# An antibody Fv against a SPOR domain-containing protein

Our target is a SPOR domain-containing protein from Roseobacteraceae, and the sequence we use may be just one domain of it.

Target: MTPQKRIPLSLLGAATGLILASLATGAQAACYVEFKAKKDNPLQLFHEVVRIEGPCTQANARAQLQQRLARQGITLLKVMSVRDE

The site combines strands, which carry the leucines L45 and L77 and the lysines K36 and K78, with loops carrying K5, R6, D40 and L43. So we have a greasy surface with plenty of positive charge around it. Facing it is an antibody Fv.

Starting design: VH: QVQLQESGPGLVAPSQSLSITCTVSGFSLTSYDVNWVRQPPGKGLEWLGMITPSGSTYYNSALKSRLSISKDNSKSQVFLKMNSLHTDDTARYYCARDLQDILDYWGQGTTLTVSS VL: DIVLTQSPASLSASVGETVTITCRASGNDEPDIAWYQQKQGKSPQLLVYYDEYLYDGVPSRFSGSGSGTQYSLKINSLQPDDFGSYYCQHTKKGITTFGGGTKLEIK

Folding the sequences together gives this model.
Amino acid sequence: MTPQKRIPLSLLGAATGLILASLATGAQAACYVEFKAKKDNPLQLFHEVVRIEGPCTQANARAQLQQRLARQGITLLKVMSVRDE
Amino acid sequence: QVQLQESGPGLVAPSQSLSITCTVSGFSLTSYDVNWVRQPPGKGLEWLGMITPSGSTYYNSALKSRLSISKDNSKSQVFLKMNSLHTDDTARYYCARDLQDILDYWGQGTTLTVSS
Amino acid sequence: DIVLTQSPASLSASVGETVTITCRASGNDEPDIAWYQQKQGKSPQLLVYYDEYLYDGVPSRFSGSGSGTQYSLKINSLQPDDFGSYYCQHTKKGITTFGGGTKLEIK
């Protein structure tokens, strides 16, 4: 009994979605990005791992994170790694 | 205001043990790592070890057999203990706050002299 | 374990000069270098973090740069208050390493 799979992307949007998800034969890989960021006044530093959507690349990670963090007043400093899991 | 202040015995004989206390204010020991760093007279900085919010400890590998770092969160105190002192342990001892791998606030330091 | 090698170990310069201090990392991992200033008889103070970002209140005549294994602290237009010792620093997996230091003296 090893329910190791997650169904993260389109999970549970519909009432019957769990049944359709259990019939799917493929699993979508998740893309995780390790990054460093800051927020000033006062200085706060962030070193986090988050999930992103779309291609698992440095370029997509930077673009997506920069946009998400900027909405919170947080400046992306460095994408440390991207990994496809 | 973030502050750290070290206090210790000043003078200790060789082979005895050192105990230094770092008292912090303006931040919680449940939120920040604290590091210990020493500086022999006229020499550079030597990292000794650190303690995390959860109480995990990391040590300079050359010294770890003689070092112990602990804390009391409710008293806002971090403790450094060092056994089997030698004259080479003569130094100024600092504690410093760790903000994501950078040491943004330092205490004034306390001098330890190890002498017969 | 990363070893940080600073050079020069000491240097003399005049007010108004520009100096560069270097820090070389021995490992394969890209370090995030911090720089500290220690004036005679005082505690170290953070100047630069994550290679290039100035800590609050640090004058813009200080700058950090570098990549890979080579990192530098540049001080433009030296002021009397800039004389003292400088240290680079890196932390990996909870283990902190300092460079050997550079003593900057007035000529």
């Amino acid at each position: 009994m090893t329910p190791q799979k997650r169904i993260p992307l389109s999970l549970l949007g519909a009432a019957t979605g769990l049944i359709l998800a259990s019939l799917a034969t493929g699993a979508q890989a998740a893309c995780y990005v390790e990054f460093k960021a800051k927020k000033d006044n006062p200085l706060q530093l962030f070193h986090e791992v988050v999930r992103i959507e779309g291609p698992c690349t440095q370029a997509n990670a930077r673009a997506q994170l920069q946009q998400r963090l900027a909405r919170q007043g947080i400046t992306l400093l460095k994408v440390m790694s991207v990994r496809d899991e | 205001q973030v502050q750290l202040q070290e206090s210790g015995p000043g003078l200790v004989a060789p082979s005895q043990s050192l105990s230094i206390t770092c008292t912090v204010s303006g931040f919680s020991l449940t939120s920040y790592d604290v590091n210990w760093v020493r500086q022999p007279p006229g020499k550079g900085l030597e990292w000794l070890g650190m303690i995390t919010p959860s109480g995990s400890t990391y040590y300079n590998s050359a010294l770890k057999s003689r070092l112990s770092i602990s804390k009391d969160n409710s008293k806002s105190q971090v403790f450094l203990k060092m056994n089997s002192l030698h004259t080479d342990d003569t130094a100024r001892y600092y504690c410093a706050r760790d903000l994501q791998d950078i040491l943004d606030y330092w205490g004034q330091g306390t001098t330890l002299t190890v002498s017969s | 374990d990363i070893v940080l090698t600073q050079s020069p170990a000491s240097l003399s310069a005049s007010v108004g000069e520009t100096v560069t201090i270097t820090c070389r990392a021995s490992g394969n991992d890209e370090p995030d270098i911090a720089w500290y200033q220690q004036k005679q008889g005082k505690s170290p103070q953070l100047l630069v973090y994550y290679d290039e970002y100035l800590y609050d209140g640090v004058p813009s005549r200080f700058s950090g740069s570098g990549s890979g294994t080579q990192y530098s602290l540049k001080i433009n237009s030296l002021q009397p208050d800039d004389f003292g010792s400088y240290y680079c620093q890196h932390t990996k997996k909870g283990i902190t390493t300092f460079g050997g230091g550079t003593k900057l003296e007035i000529k």

Binder residues are labelled VH or VL, unlabelled residues are the target's, and numbering runs sequentially along each chain. The structures here are computed, so every effect on binding is a prediction, not a measurement. Each trial makes substitutions in the best design so far, which we call the template.

## CDR-H3 and the leucines

We begin with VH I102N, where the isoleucine rests against L45. Predicted binding is stronger, and this becomes the template. The asparagine only grazes L45, and the Fv shifts on the target. Giving up a hydrophobic contact is no obvious route to a gain, so the benefit may come from the new placement.

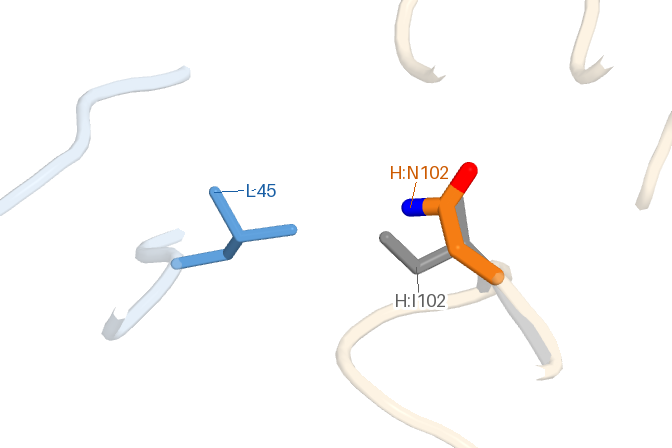
VH I102N near L45, with the old binder laid onto the new pose, the old side chain gray, the new one orange and target residues blue. Only one of the repeated predictions is pictured each time, with dashes for its possible hydrogen bonds; the text counts only contacts that most of the models share.

Trial 2 is VH L99M/D101E. The leucine lies against L43 and L45, and the aspartate forms a salt bridge with K5. The modelled interaction is essentially unchanged, so we keep the template. Methionine covers the same leucines, glutamate pairs with K36 instead, and VH Q100 picks up R6. Both substitutions conserve their chemistry, which may be why the pair is tolerated.

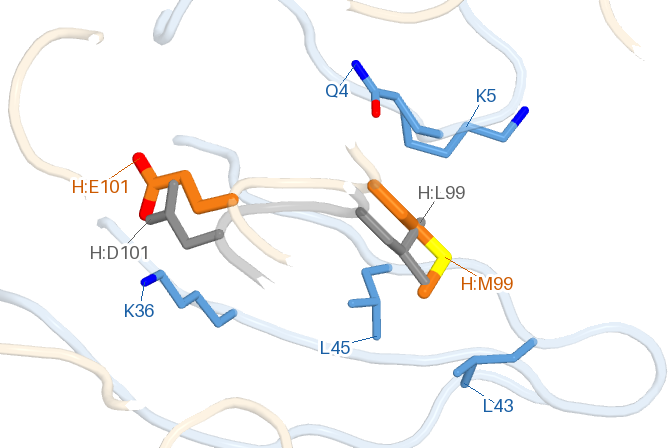
VH L99M/D101E with K5, K36, L43 and L45.

## Tyrosines in and beside CDR-L2

Now take VL Y53L, replacing a tyrosine that leans on L77. Predicted binding is weaker. Leucine still reaches L77, but the pose moves, VL D32 stops packing against K36, and VL D51 loses its salt bridge to K78. The ring may help hold the light chain where those neighbours can meet the lysines.

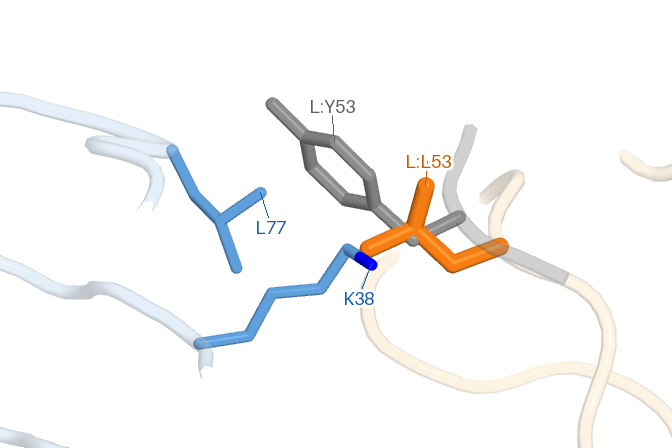
VL Y53L with K38 and L77.

VL Y49T changes a framework tyrosine that spans L43 and L45. Here the modelled interaction gets weaker. Threonine keeps only L45, and in the shifted pose VH L99 loses L43 and VL D51 loses its bridge to K78. VL Y53 gains K38, while VL D56 leaves the like-charged D40 to pack on L43 and hydrogen-bond to its backbone. Apparently these gains cannot make up for poorer hydrophobic cover of the leucines.

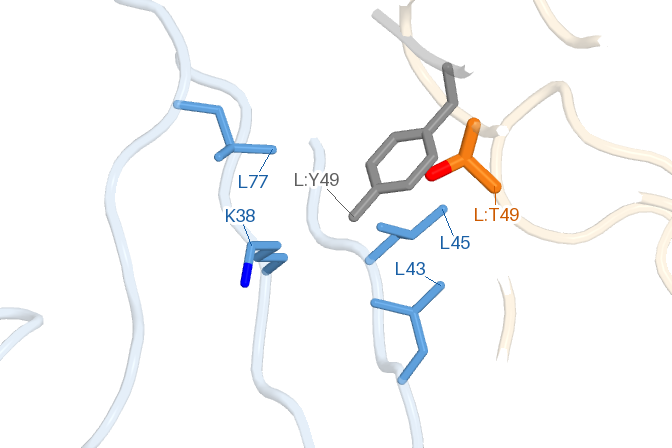
VL Y49T with K38, L43, L45 and L77.

## The heavy-chain loops

In trial 5 we have VH Q100V, at a glutamine that sits against L45. The result is stronger predicted binding, and we carry the valine forward alongside VH N102. With the pose adjusted, it touches both L45 and H47. A compact, nonpolar side chain plausibly suits the face of a leucine better than a flexible amide that needs hydrogen-bonding partners.

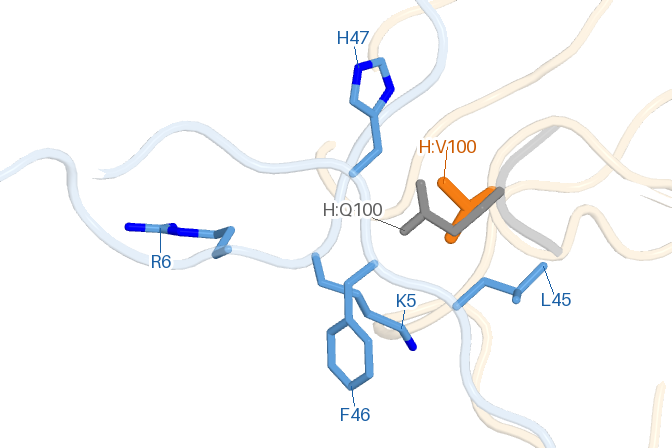
VH Q100V with R6, L45, F46 and H47.

Over in CDR-H2, VH P53V replaces a proline with no consistent target contact. Predicted binding stays about level, and the template stands. The pose moves, but valine finds no lasting partner either, so this position seems to lie outside the working interface.

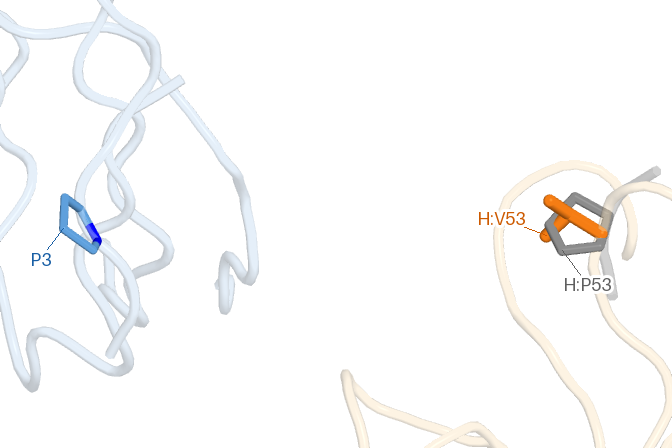
VH P53V with the target's P3.

What about VH L99F, at the leucine that meets L43 and L45? The modelled interaction gets much weaker. Phenylalanine retains both leucines and adds Q44, while the Fv is repositioned. Touching more residues need not mean fitting better. Since methionine was tolerated in the earlier pair, the rigid bulk of the ring is a likely problem.

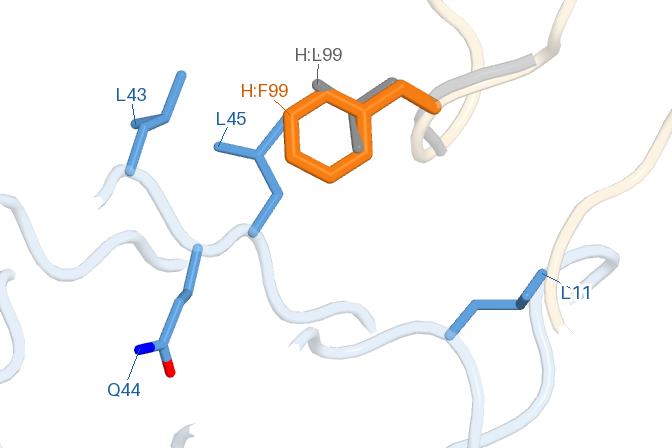
VH L99F with L43, Q44 and L45, the old binder laid onto the new pose.

Next comes VH S31R in CDR-H1, where the serine just brushes K5. We see no real change in predicted binding and leave the serine in place. The pose shifts and arginine makes no stable contact, so its positive charge probably stays clear of the target's own.

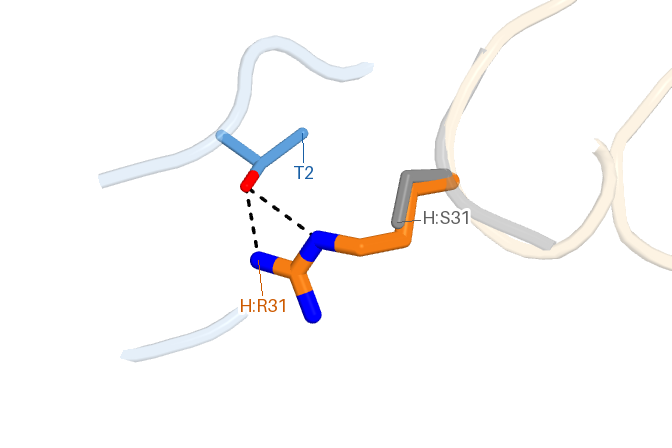
VH S31R near T2, the old binder laid onto the new pose.

## The rim and the centre, across both chains

Trial 9 combines VH Y58R/VL Y55S. The heavy-chain tyrosine has no regular partner, while the light-chain one lies on L43. Predicted binding is weaker for the pair. The pose changes, and neither new residue holds a target contact. Uncovering L43 is a plausible cause, though we cannot separate it from the effect of the arginine.

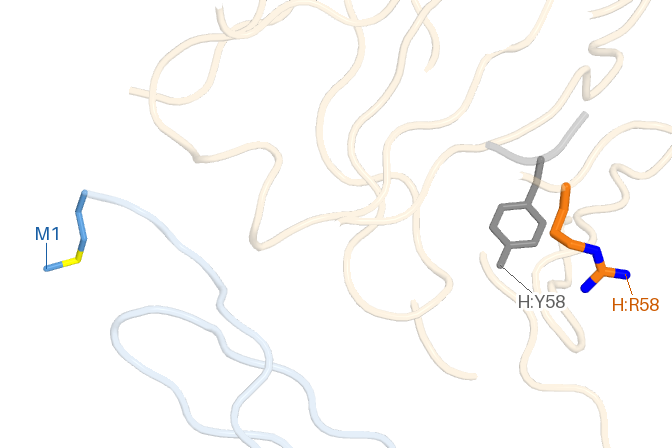
VH Y58R with the target's M1.

In VH D98Y/VL G94S, neither original residue is in sustained contact with the target. The modelled interaction becomes far weaker. Neither replacement engages the target either, so contacts do not explain this one. Either substitution might disturb the shape of its CDR3 loop.

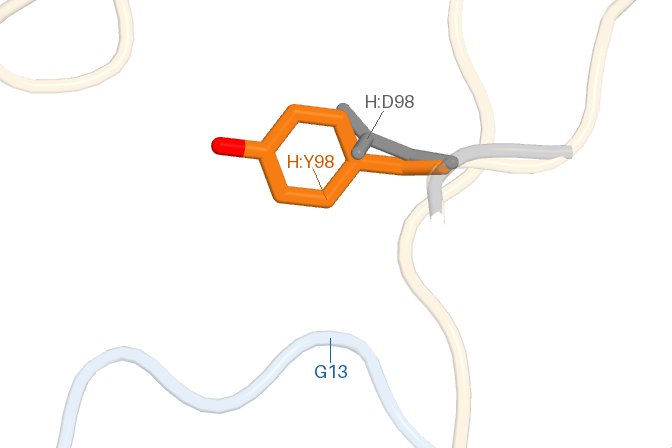
VH D98Y near G13, the old binder laid onto the new pose.

We return to the framework tyrosine over L43 and L45 with VL Y49N. Predicted binding is much weaker, and there is no reliable pose from which to read contacts. Taken with threonine, this suggests that a small polar side chain cannot stand in for a broad ring over the leucines.

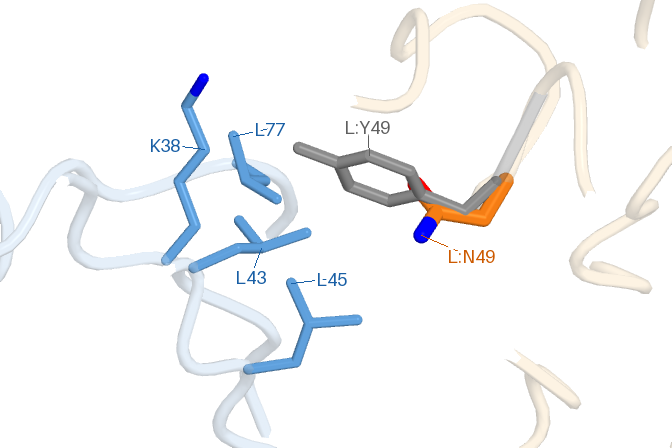
VL Y49N laid onto the earlier design's pose, with K38, L43, L45 and L77.

Trial 12, VH L99W, revisits the heavy-chain leucine on that same pair, L43 and L45. The modelled interaction gets far weaker, and the Fv finds no convincing placement. Tryptophan and phenylalanine point the same way: this position appears to have room for an aliphatic chain but not for an aromatic ring.

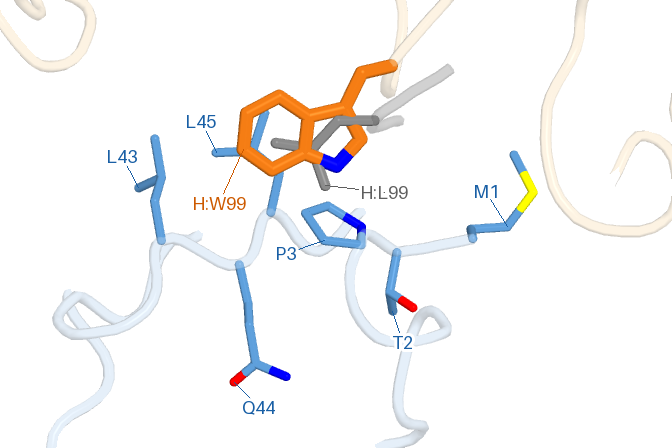
VH L99W with L43, Q44, L45 and the target's first residues, M1 to P3.

Now consider VL E30I/D51T. In the current template, both acidic residues only skim K78. Predicted binding is stronger, so both substitutions join the template. Isoleucine has no steady partner, and threonine still only skims K78. The changes lie elsewhere, as the pose shifts: VL Y50 makes a backbone hydrogen bond with K78, VL Y53 hydrogen-bonds to the backbone of L77, and VH D33 gains a salt bridge to R6, although VL D32 no longer packs on K36. Shedding underused charges may let CDR-L2 settle against the strand, but we cannot credit either substitution alone.

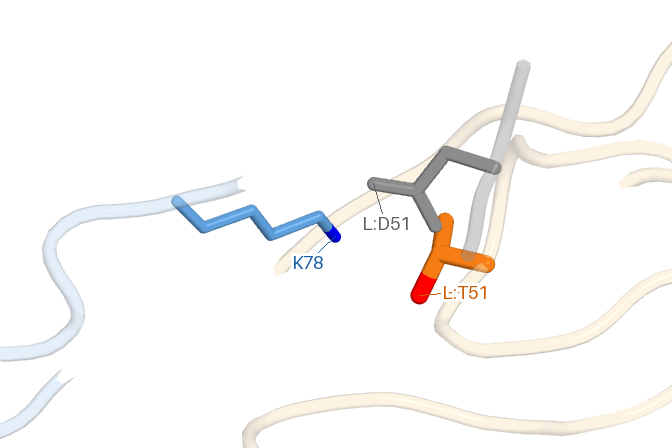
VL D51T with K78.

## CDR-H1 and the contacts around L45

Trial 14 is VH D33Y/N102D. The aspartate packs against K5 and forms salt bridges with K5 and R6, while the asparagine lightly touches L45. This time predicted binding is much weaker. In an altered pose, tyrosine lies on Q4 and K5 and hydrogen-bonds to the Q4 backbone, and the new aspartate barely reaches L45. The lost bridges, the bulky ring or a charge near the leucine could each contribute.

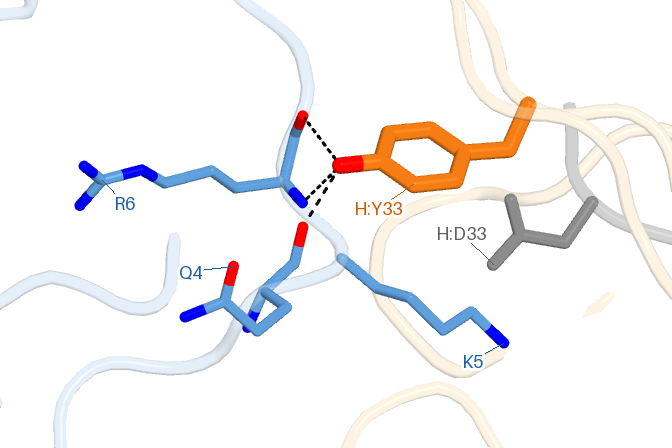
VH D33Y with Q4, K5 and R6.

VH D33Q changes that same aspartate, the partner of K5 and R6, on its own. The modelled interaction holds about steady, and the template is unchanged. The pose moves, the bridges disappear, and glutamine merely brushes Q4. Exposed salt bridges often add little because water competes for the charges. Their loss alone is therefore unlikely to explain the previous trial.

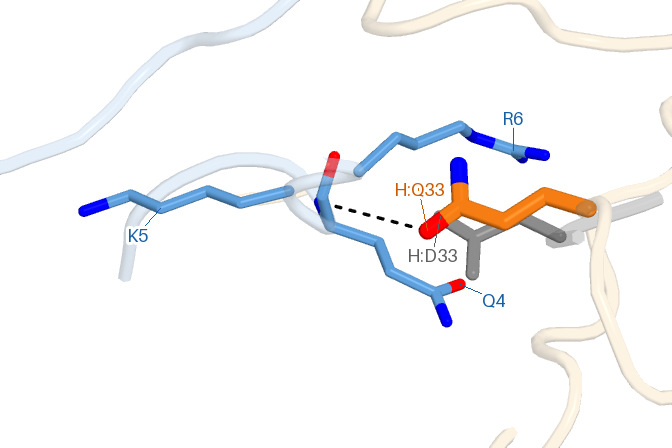
VH D33Q with Q4, K5 and R6.

With VH V100D/VL Y50E we introduce acidic side chains. The valine currently contacts R6 and L45, and the tyrosine covers K36 and L45 besides making its backbone hydrogen bond with K78. Far weaker predicted binding follows, with no trustworthy pose. Despite the positive charges nearby, both positions face L45, where burying a carboxylate should be costly. Either substitution, or both, could be responsible.

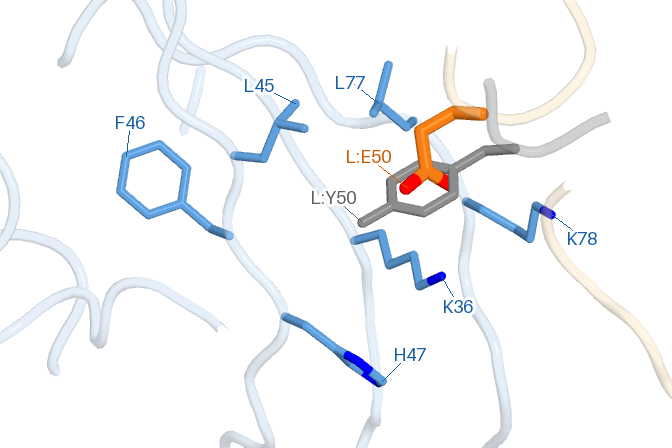
VL Y50E with K36, L45, L77 and K78.

Trial 17, VH V100F/VL Y55S, replaces the valine on R6 and L45 and the tyrosine on L43. The modelled interaction gets much weaker, and no dependable arrangement emerges. Phenylalanine may crowd the space while serine leaves L43 less covered. Both designs containing VL Y55S have lost ground, but neither tests it alone.

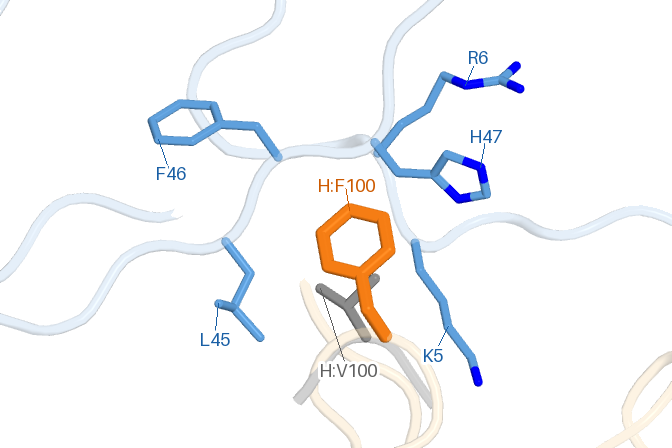
VH V100F with R6, L45, F46 and H47.

In VH D33N, the aspartate bridging K5 and R6 becomes an amide of nearly the same shape. Predicted binding is about the same, and we retain the aspartate. Asparagine makes only glancing contact with T2 and P3. As with glutamine, the charge here appears dispensable.

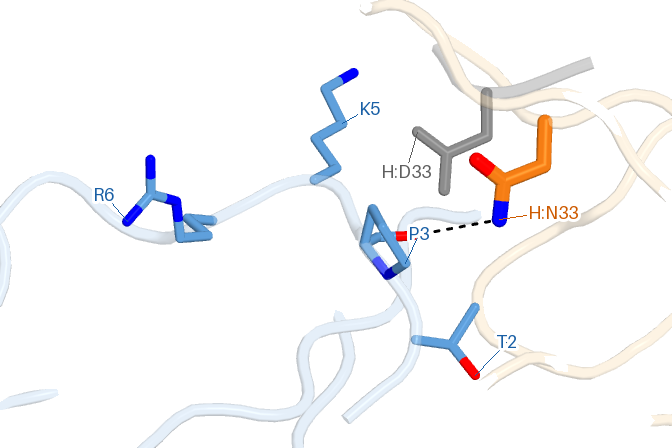
VH D33N with T2, P3, K5 and R6.

## The interface as a whole

The best design is the template from trial 13, carrying VH Q100V/I102N and VL E30I/D51T. Its predicted binding is much stronger than that of the starting Fv, and its interface is modelled with confidence.

Final design: VH: QVQLQESGPGLVAPSQSLSITCTVSGFSLTSYDVNWVRQPPGKGLEWLGMITPSGSTYYNSALKSRLSISKDNSKSQVFLKMNSLHTDDTARYYCARDLVDNLDYWGQGTTLTVSS VL: DIVLTQSPASLSASVGETVTITCRASGNDIPDIAWYQQKQGKSPQLLVYYTEYLYDGVPSRFSGSGSGTQYSLKINSLQPDDFGSYYCQHTKKGITTFGGGTKLEIK

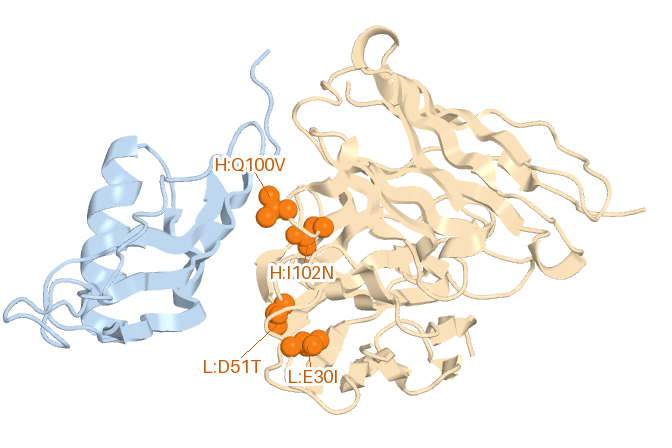
The final complex, with the target pale blue, the binder pale orange and side chains that differ from the start as orange spheres.

So what does this target want? Above all, the predictions favor well-fitted cover for L43 and L45. From the heavy chain, that means an aliphatic residue at VH 99 and a compact hydrophobic one at VH 100, with neutral asparagine preferred to isoleucine at VH 102. From the light chain, they favor tyrosine at VL 49 and, against L77, at VL 53. The tyrosines at VL 50 and VL 55 also look worth keeping, though that evidence comes from paired substitutions.

Around this centre, VL D32 pairs with K36 and K78, VL E52 with K78, VH D98 with K5, and VH D33 with K5 and R6. Yet more negative charge is not automatically better: VH 33 accepts neutral amides, and the design improves when the acids at VL 30 and VL 51 go together. The predictions argue against aromatic bulk at VH 99, small polar residues at VL 49 and, more tentatively, acidic side chains facing L45.